The target was the mRNA interferase YafQ from Lactobacillales: MKIEQTPSFKRDFKKLKKKHYDMNELKKAVETLVVQDSQRLMTKYKDHALKGQWKGYRELHIEGDWLLIYKINHEAIILTLVRTGSHDELL

The starting binder was an antibody Fv: VH: EVQLVESGAEVKKPGSSVKVSCKASGYDFGDGSIHWVRQAPGQGLEWMGGIAPGFDIPYYAQKFQGRVTITADESTSTAYMELSSLRSEDTAVYYCARESYSGGDYDMVWGQGTTVTVSS VL: QSALTQPASVSGSLGQSVTISCTGTSSEVGNLKSVSWYQQHPGKAPNLMIYETTRRSGVSNRFSGSKSGNTASLTISGLQAEDEADYYCSSKLNLASMVFGGGTKLTVL

Predicted structure:
């Protein structure tokens, strides 16, 4: 199983951890992506495709204004975690 | 230069457990995945499971569900595989392997293997 | 029983070419995804040779991979004595699992 993290995501992760975000909620969202629970992605996480410069990427809402931007490479079967943080900061 | 170094050979009795370690170096341990693959004498490769250490997400082949536990310790850059209720059929070489896919560059680097012998 | 079928053995003479197939054996495998090929010499760990159609850095261009639907192929041209080894394909079924083929023993005559 492959979960790739971009350099930007690693920076975002450290920043949120220092701000005492509940990183277990991020892990739960990532687990939901790994199993591809479509119902939970749609209802709890409001998962949807991004447009414009983000074409080909998706976002989900971990909680409140906390987003996770990601991509799944369907040929390689790899989940790439791209950014995480507030809507205004990321988009 | 990614390197995986596994713990030494083990001789075990039926019904016991074995825990094999896999120490990683040369990369950010939280990146990629560690897989566990075994090979019985004269047999092919059999995937047992793996872990994404950065998220503490273990995954298991259905055959081993309930007998195998895969863990990782980021502070020591070490992954572990523990197989319980050992039988003679569990005699094999146990490999760890690091899978990565970064910027389109796929790689799989293998440990040297750990021989586990289960005999009475 | 592996979800990926490989021939148990293949053989070829020095300088010839051989092709090793890897075929999905059930509907749940479907079209093969994230296919890798590994070479294993006796007593050694497996070594990645090819991911999909891309050779690992340092692997001879005598090795090539192809894939169509549920079948992947490894072709080795200009056979040399050191090519005598076991070869395994692998594929991912989903983000949380992978599977190996049963392996193919290549004999160089």
């Amino acid at each position: 199983m492959k979960i790739e993290q971009t350099p930007s995501f690693k920076r975002d992760f450290k920043k949120l951890k220092k701000k005492h975000y509940d990183m277990n909620e991020l892990k739960k969202a990532v687990e939901t992506l790994v199993v591809q629970d479509s119902q939970r992605l749609m209802t709890k996480y409001k998962d949807h495709a991004l447009k414009g410069q983000w074409k080909g990427y998706r976002e989900l809402h971990i909680e409140g204004d906390w987003l996770l931007i990601y991509k799944i490479n369907h040929e390689a079967i790899i989940l790439t975690l791209v950014r995480t943080g507030s809507h205004d900061e990321l988009l | 230069e990614v390197q995986l170094v596994e713990s030494g050979a083990e001789v075990k009795k039926p019904g016991s457990s074995v825990k094999v370690s896999c120490k990683a170096s040369g990369y950010d341990f939280g990146d990629g995945s560690i897989h566990w693959v075994r090979q019985a004498p004269g047999q092919g490769l059999e995937w047992m499971g793996g872990i994404a250490p950065g998220f503490d997400i273990p995954y298991y082949a259905q055959k081993f569900q309930g007998r195998v536990t895969i863990t990782a310790d980021e502070s020591t850059s070490t992954a572990y595989m523990e197989l319980s209720s050992l039988r003679s059929e569990d005699t094999a070489v146990y490999y760890c392997a690091r899978e990565s896919y970064s910027g389109g560059d796929y790689d799989m680097v293998w440990g040297q293997g750990t021989t586990v012998t289960v005999s009475s | 029983q592996s979800a990926l079928t490989q021939p148990a053995s293949v053989s070829g003479s020095l300088g010839q070419s051989v092709t090793i197939s890897c075929t999905g054996t059930s509907s749940e495998v479907g079209n093969l995804k994230s296919v890798s090929w590994y070479q294993q010499h006796p007593g050694k760990a497996p070594n990645l040779m090819i991911y999909e159609t891309t050779r690992r850095s340092g692997v001879s261009n005598r090795f090539s991979g192809s894939k169509s639907g549920n079948t992947a192929s490894l072709t080795i041209s200009g056979l040399q004595a050191e090519d005598e080894a076991d070869y395994y394909c692998s594929s991912k079924l989903n983000l949380a699992s992978m599977v190996f083929g049963g392996g193919t023993k290549l004999t160089v005559l």

The site included the target's N-terminus and adjoining strand (M1 to Q5), helical residues such as K10, K27 and V30, and a loop and strand running from E75 to L81. Binder residues carry H: for the heavy chain or L: for the light chain, and target residues have no prefix. Numbering is sequential along each chain. All structures and effects on binding were computed, so they are plausible estimates rather than measurements.

## Step 1: H:F55K

H:F55, in CDR-H2, lay against I3, Q5, V30 and L81. Introducing lysine was predicted to lower binding sharply. The variant could not be placed reliably on the target, probably because this largely nonpolar patch offered little to offset a buried charge. The starting design remained the running best.

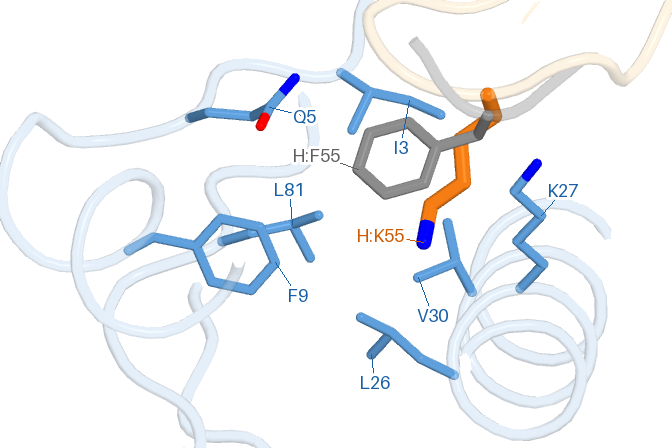
H:F55K overlaid on the earlier pose near I3, Q5, V30 and L81, with the old side chain gray, the new one orange and target residues blue. These views use one predicted model apiece and draw its polar contacts as dashes; the description keeps to bonds found in a majority of the models.

## Step 2: H:S33D

H:S33, in CDR-H1, hydrogen-bonded to the backbone of M1. The aspartate variant was a worse predicted binder than the running best. Its position on the target was uncertain. Aspartate is larger than serine and lacks its hydroxyl donor, which may have suited this backbone contact poorly.

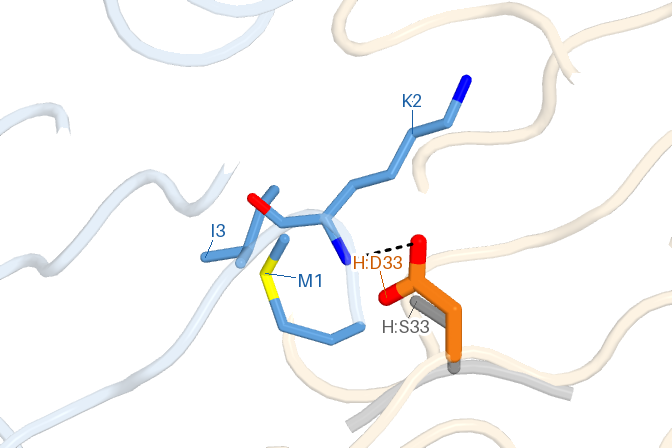
H:S33D beside M1, K2 and I3.

## Step 3: H:F55L

Leucine replaced the H:F55 ring that touched I3, Q5, V30 and L81. Computed binding after this mutation was greatly reduced. No dependable binding geometry emerged. Since leucine is also nonpolar, the patch apparently needed the size or flat shape of phenylalanine as well.

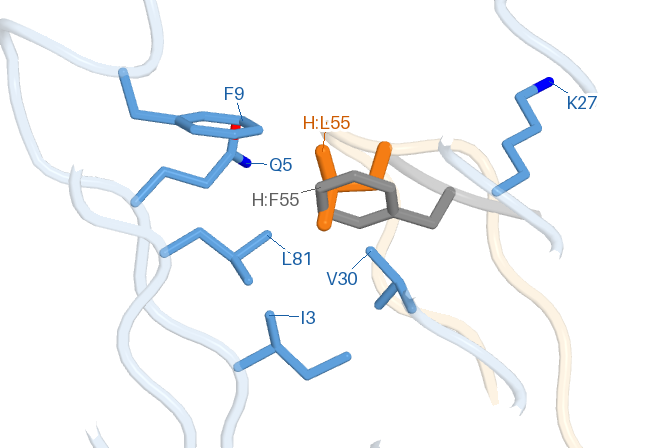
H:F55L among I3, Q5, F9, V30 and L81.

## Step 4: L:N94M

L:N94, in CDR-L3, only grazed I77. Introducing methionine was predicted to weaken binding severely. The complex had no well-defined arrangement, and so marginal a contact did not explain the loss. A longer, nonpolar side chain may have disturbed the loop.

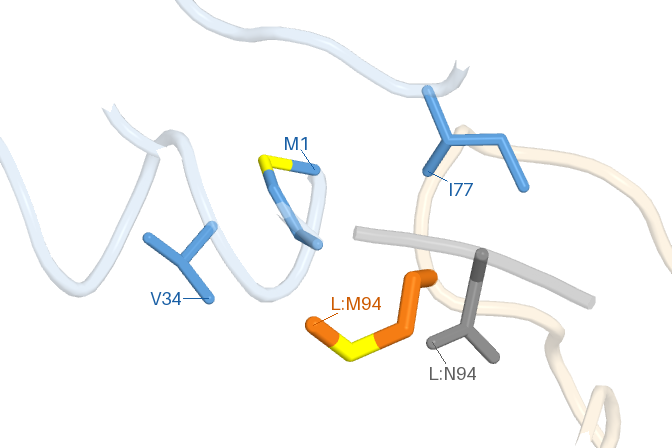
L:N94M near M1, V34 and I77.

## Step 5: H:S100E

H:S100, in CDR-H3, brushed K2. The glutamate variant was modelled as about as good a binder as the running best, and was not kept. Glutamate found no lasting partner on the target, although L:L95 gained contact with Q36. Having a lysine nearby was evidently not enough to make a salt bridge.

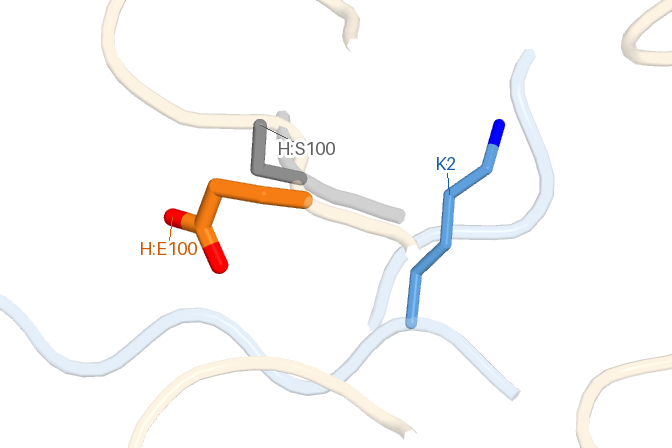
H:S100E near K2.

## Step 6: H:G54A

H:G54, in CDR-H2, made only glancing contact with K27. Predicted binding improved with alanine, and this variant became the running best. H:A54 touched Q5 and K27 only lightly, so packing explained little. Replacing flexible glycine may have steadied the loop carrying H:F55.

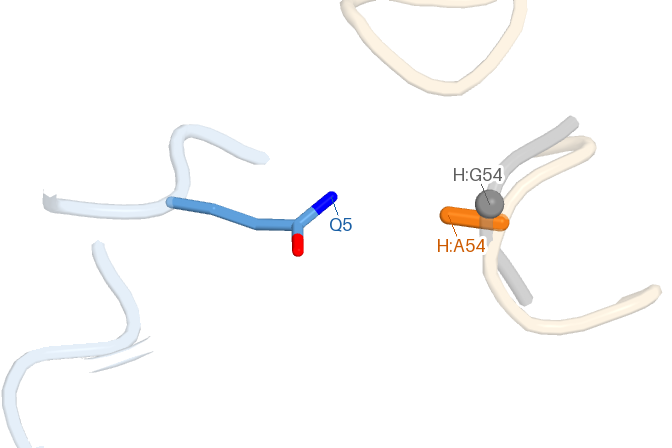
H:G54A beside Q5.

## Step 7: L:S34T

L:S34, in CDR-L1, hydrogen-bonded to the backbone of A76. Introducing threonine was expected to leave binding about intact, and the mutation was not retained. Threonine rested against A76 without the hydrogen bond, while L:K92 lost contact with I77. The new packing may have offset those losses.

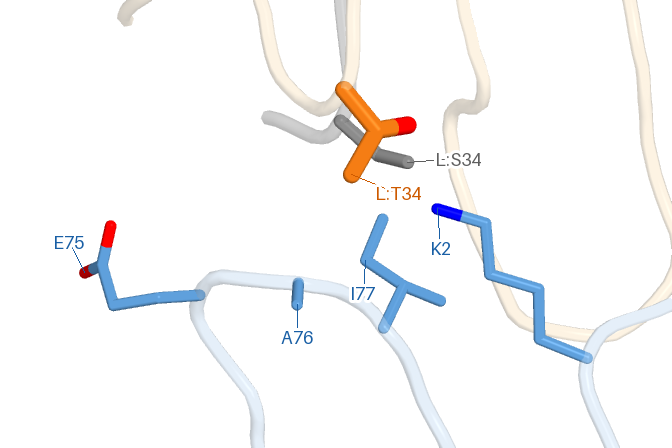
L:S34T with K2, E75, A76 and I77.

## Step 8: L:N94D

Aspartate replaced L:N94 at its faint contact with I77. The variant roughly matched the running best in predicted binding and was set aside. The contact remained faint. Compared with methionine, aspartate probably fitted because it preserved asparagine's size and polar character.

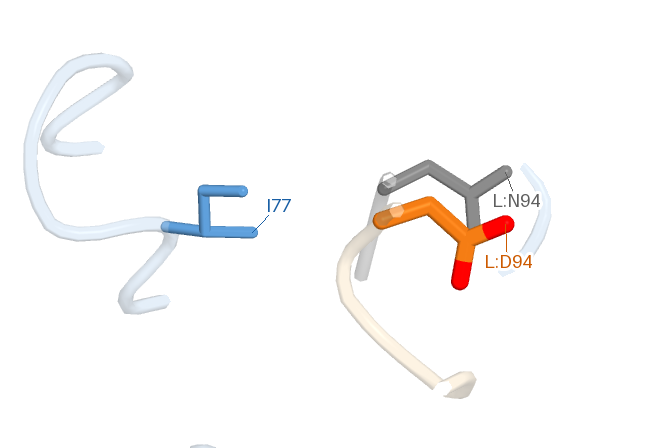
L:N94D beside I77.

## Step 9: H:A52I

H:A52, in CDR-H2, scarcely reached M1 and I3. Computed binding with isoleucine was greatly improved, and the mutation joined H:G54A in the running best.

H:I52 packed against both residues, probably filling space that alanine had left empty. Its neighbors adjusted too: H:F55 gave up I3 and gained F13 and L26, while the H:D56 backbone hydrogen-bonded to K27. One side chain thus seemed to reseat much of the loop.

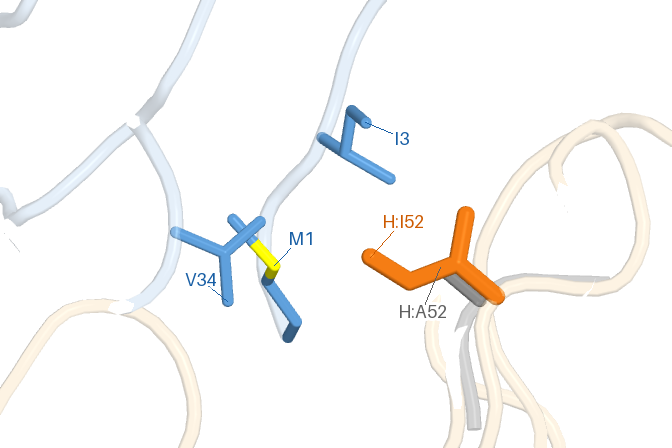
H:A52I with M1, I3 and V34.

## Step 10: H:F55H

H:F55 now sat among F9, F13, L26, V30 and L81. Introducing histidine was predicted to lower binding drastically. The variant had no trustworthy placement. A smaller, polar ring was probably a poor match for this hydrophobic pocket. Together with lysine and leucine, it suggested a need for a ring both large and nonpolar.

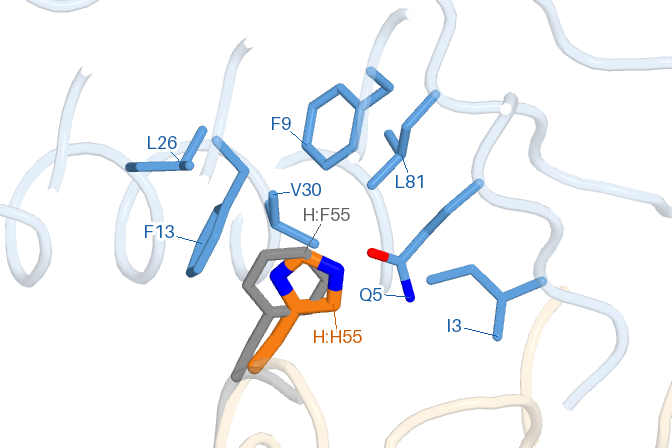
H:F55H overlaid on the earlier pose among F9, F13, L26, V30 and L81.

## Step 11: H:S100R

By this point H:S100 had no consistent contact with the target. The arginine variant was a better predicted binder than the running best and replaced it. Arginine made no stable contact either, but H:Y101 gained packing against E4, and L:K92 against K2. The benefit was presumably indirect, perhaps a change in CDR-H3 shape that glutamate had not produced.

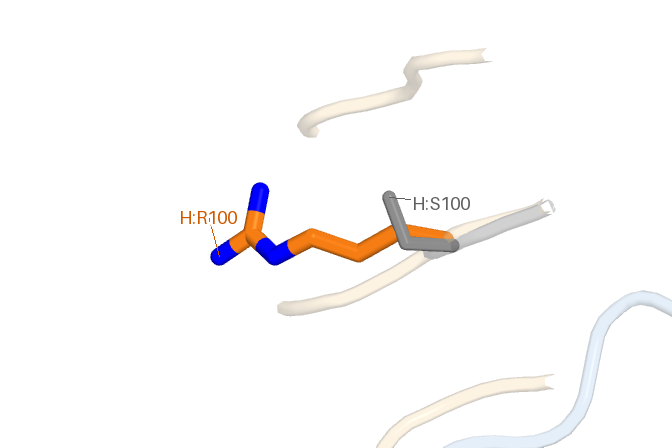
H:S100R, with no target residue close enough to be drawn.

## Step 12: H:I57P

H:I57, in CDR-H2, lay along the helical residues K27, V30 and E31. Modelled binding with proline was much reduced. The bound arrangement was unclear. Proline restricts the backbone and lacks an amide hydrogen, so it may have distorted the loop while also removing isoleucine's reach.

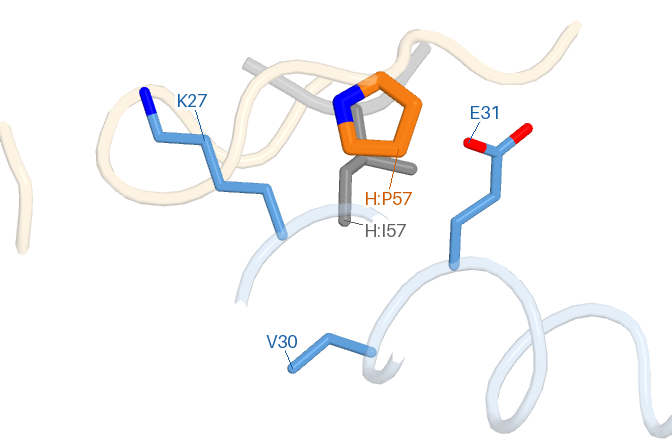
H:I57P beside K27, V30 and E31.

## Step 13: L:L95V

L:L95, in CDR-L3, contacted M1, Q36, I77, I78 and L79. Introducing valine was predicted to cause a large drop in binding. Valine touched M1, V34 and Q36 and formed a hydrogen bond between its backbone and that of M1, but it no longer met I77 to L79. L:K33 also lost its bonds to H74 and E75, and H:E99 its packing against M1. Valine was probably too short to hold the strand.

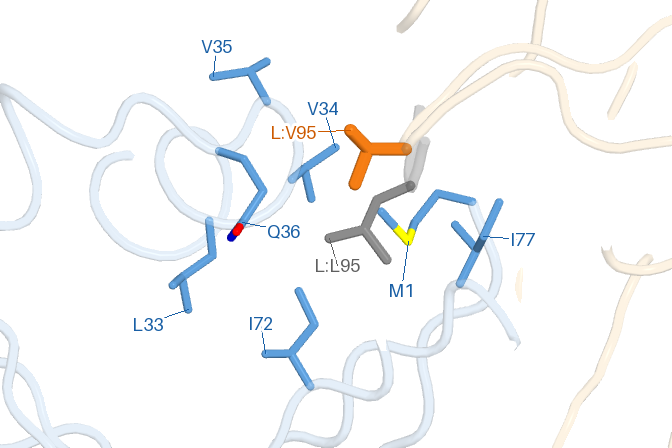
L:L95V among M1, V34, Q36 and I77.

## Step 14: H:E99M

H:E99, in CDR-H3, hydrogen-bonded to the M1 backbone and lay against M1 and K2. The methionine variant was a far worse predicted binder than the running best. It kept only the packing with M1. Elsewhere, H:Y101 lost E4 and L:K33 lost E75, although L:L95 gained V34. The carboxylate likely anchored the target's N-terminus in a way a nonpolar side chain could not.

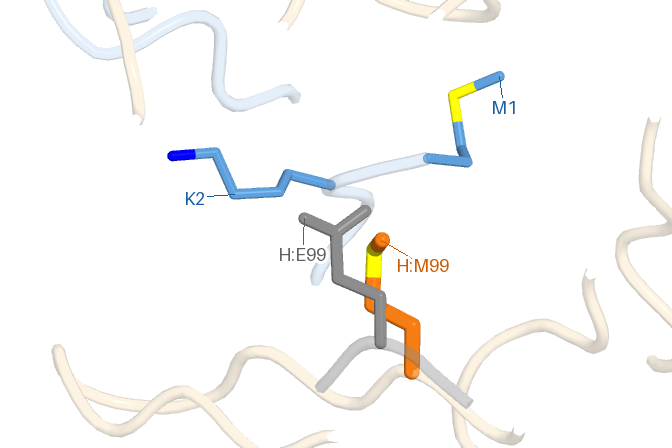
H:E99M beside M1 and K2.

## Step 15: H:I52W

H:I52 rested against M1 and I3. Computed binding fell steeply with tryptophan. The ring left M1 and touched I3, Q5, V30 and L81, the last two of which were partners of H:F55. The H:D31 salt bridge with K10, the H:G103 backbone bond to E4 and the packing of H:E99 against M1 all disappeared. Tryptophan seemed to overfill a space that alanine had underfilled.

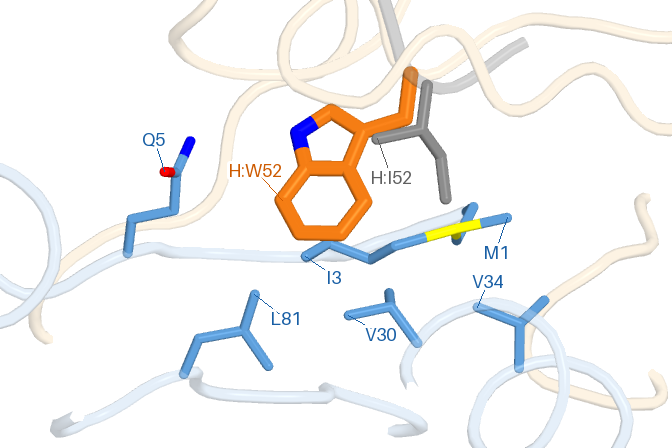
H:I52W among M1, I3, Q5, V30 and L81.

## Step 16: H:Y59R

H:Y59, in CDR-H2, packed against M1 and hydrogen-bonded to its backbone. Introducing arginine was predicted to lower binding. Arginine touched M1 and V35 but lacked the hydrogen bond. H:D31 lost its salt bridge with K10, and H:F55 and H:I57 lost L26 and K27, respectively. The rigid tyrosine may have helped align the heavy chain.

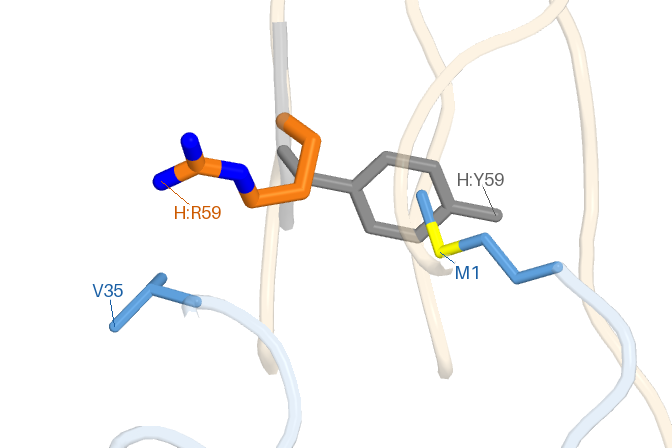
H:Y59R near M1 and V35.

## Step 17: H:A54L

H:A54 lightly touched Q5 and F13. The leucine variant was predicted to bind about as well as the running best, so alanine stayed. Leucine packed more fully against both residues and H:F55 gained K27, but H:D56 lost its salt bridge with K27. These changes may have cancelled out, with either side chain restraining the loop more than glycine.

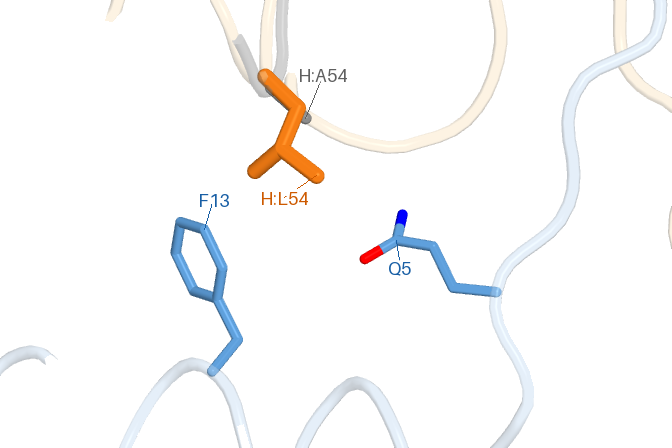
H:A54L beside Q5 and F13.

## Step 18: L:S34N

L:S34 now hydrogen-bonded to K2. Predicted binding was reduced with asparagine. The new residue still bonded to K2 and added packing there, but the salt bridge between L:K33 and E75 was lost. The amide, which reaches farther than serine or threonine, may have nudged its neighbor out of position.

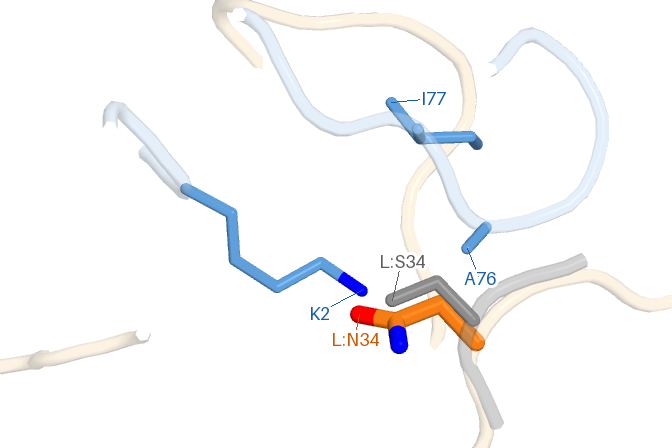
L:S34N with K2, A76 and I77.

## The best design and what the target favored

The best design carried H:A52I+H:G54A+H:S100R and was predicted to bind far better than the start: VH: EVQLVESGAEVKKPGSSVKVSCKASGYDFGDGSIHWVRQAPGQGLEWMGGIIPAFDIPYYAQKFQGRVTITADESTSTAYMELSSLRSEDTAVYYCARERYSGGDYDMVWGQGTTVTVSS VL: QSALTQPASVSGSLGQSVTISCTGTSSEVGNLKSVSWYQQHPGKAPNLMIYETTRRSGVSNRFSGSKSGNTASLTISGLQAEDEADYYCSSKLNLASMVFGGGTKLTVL

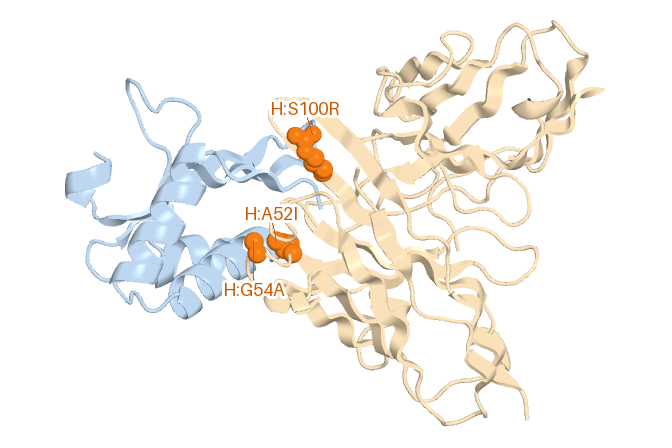
The final complex, with the target pale blue, the binder pale orange and the side chains changed by H:A52I+H:G54A+H:S100R as orange spheres.

The predictions favored closely fitted hydrophobic side chains in CDR-H2: phenylalanine at H:55 in the pocket of F9, F13, L26, V30 and L81, isoleucine at H:52 against M1 and I3, and isoleucine at H:57 along the helix. In the light chain, they favored leucine at L:95, long enough to reach I77 to L79.

Around the target's N-terminus, they favored hydrogen-bonding partners, with H:S33, H:Y59 and H:E99 holding the M1 backbone and a small hydroxyl residue at L:34 near K2. Positions with little direct contact mattered too, with a preference for alanine or leucine over glycine at H:54, arginine at H:100, and asparagine or aspartate over methionine at L:94.

The predictions argued against replacing the H:F55 ring, overfilling H:52, placing proline at H:57, shortening L:95 or giving up the hydrogen bonds to M1. Extra contact at one position brought no predicted gain when it cost a salt bridge elsewhere.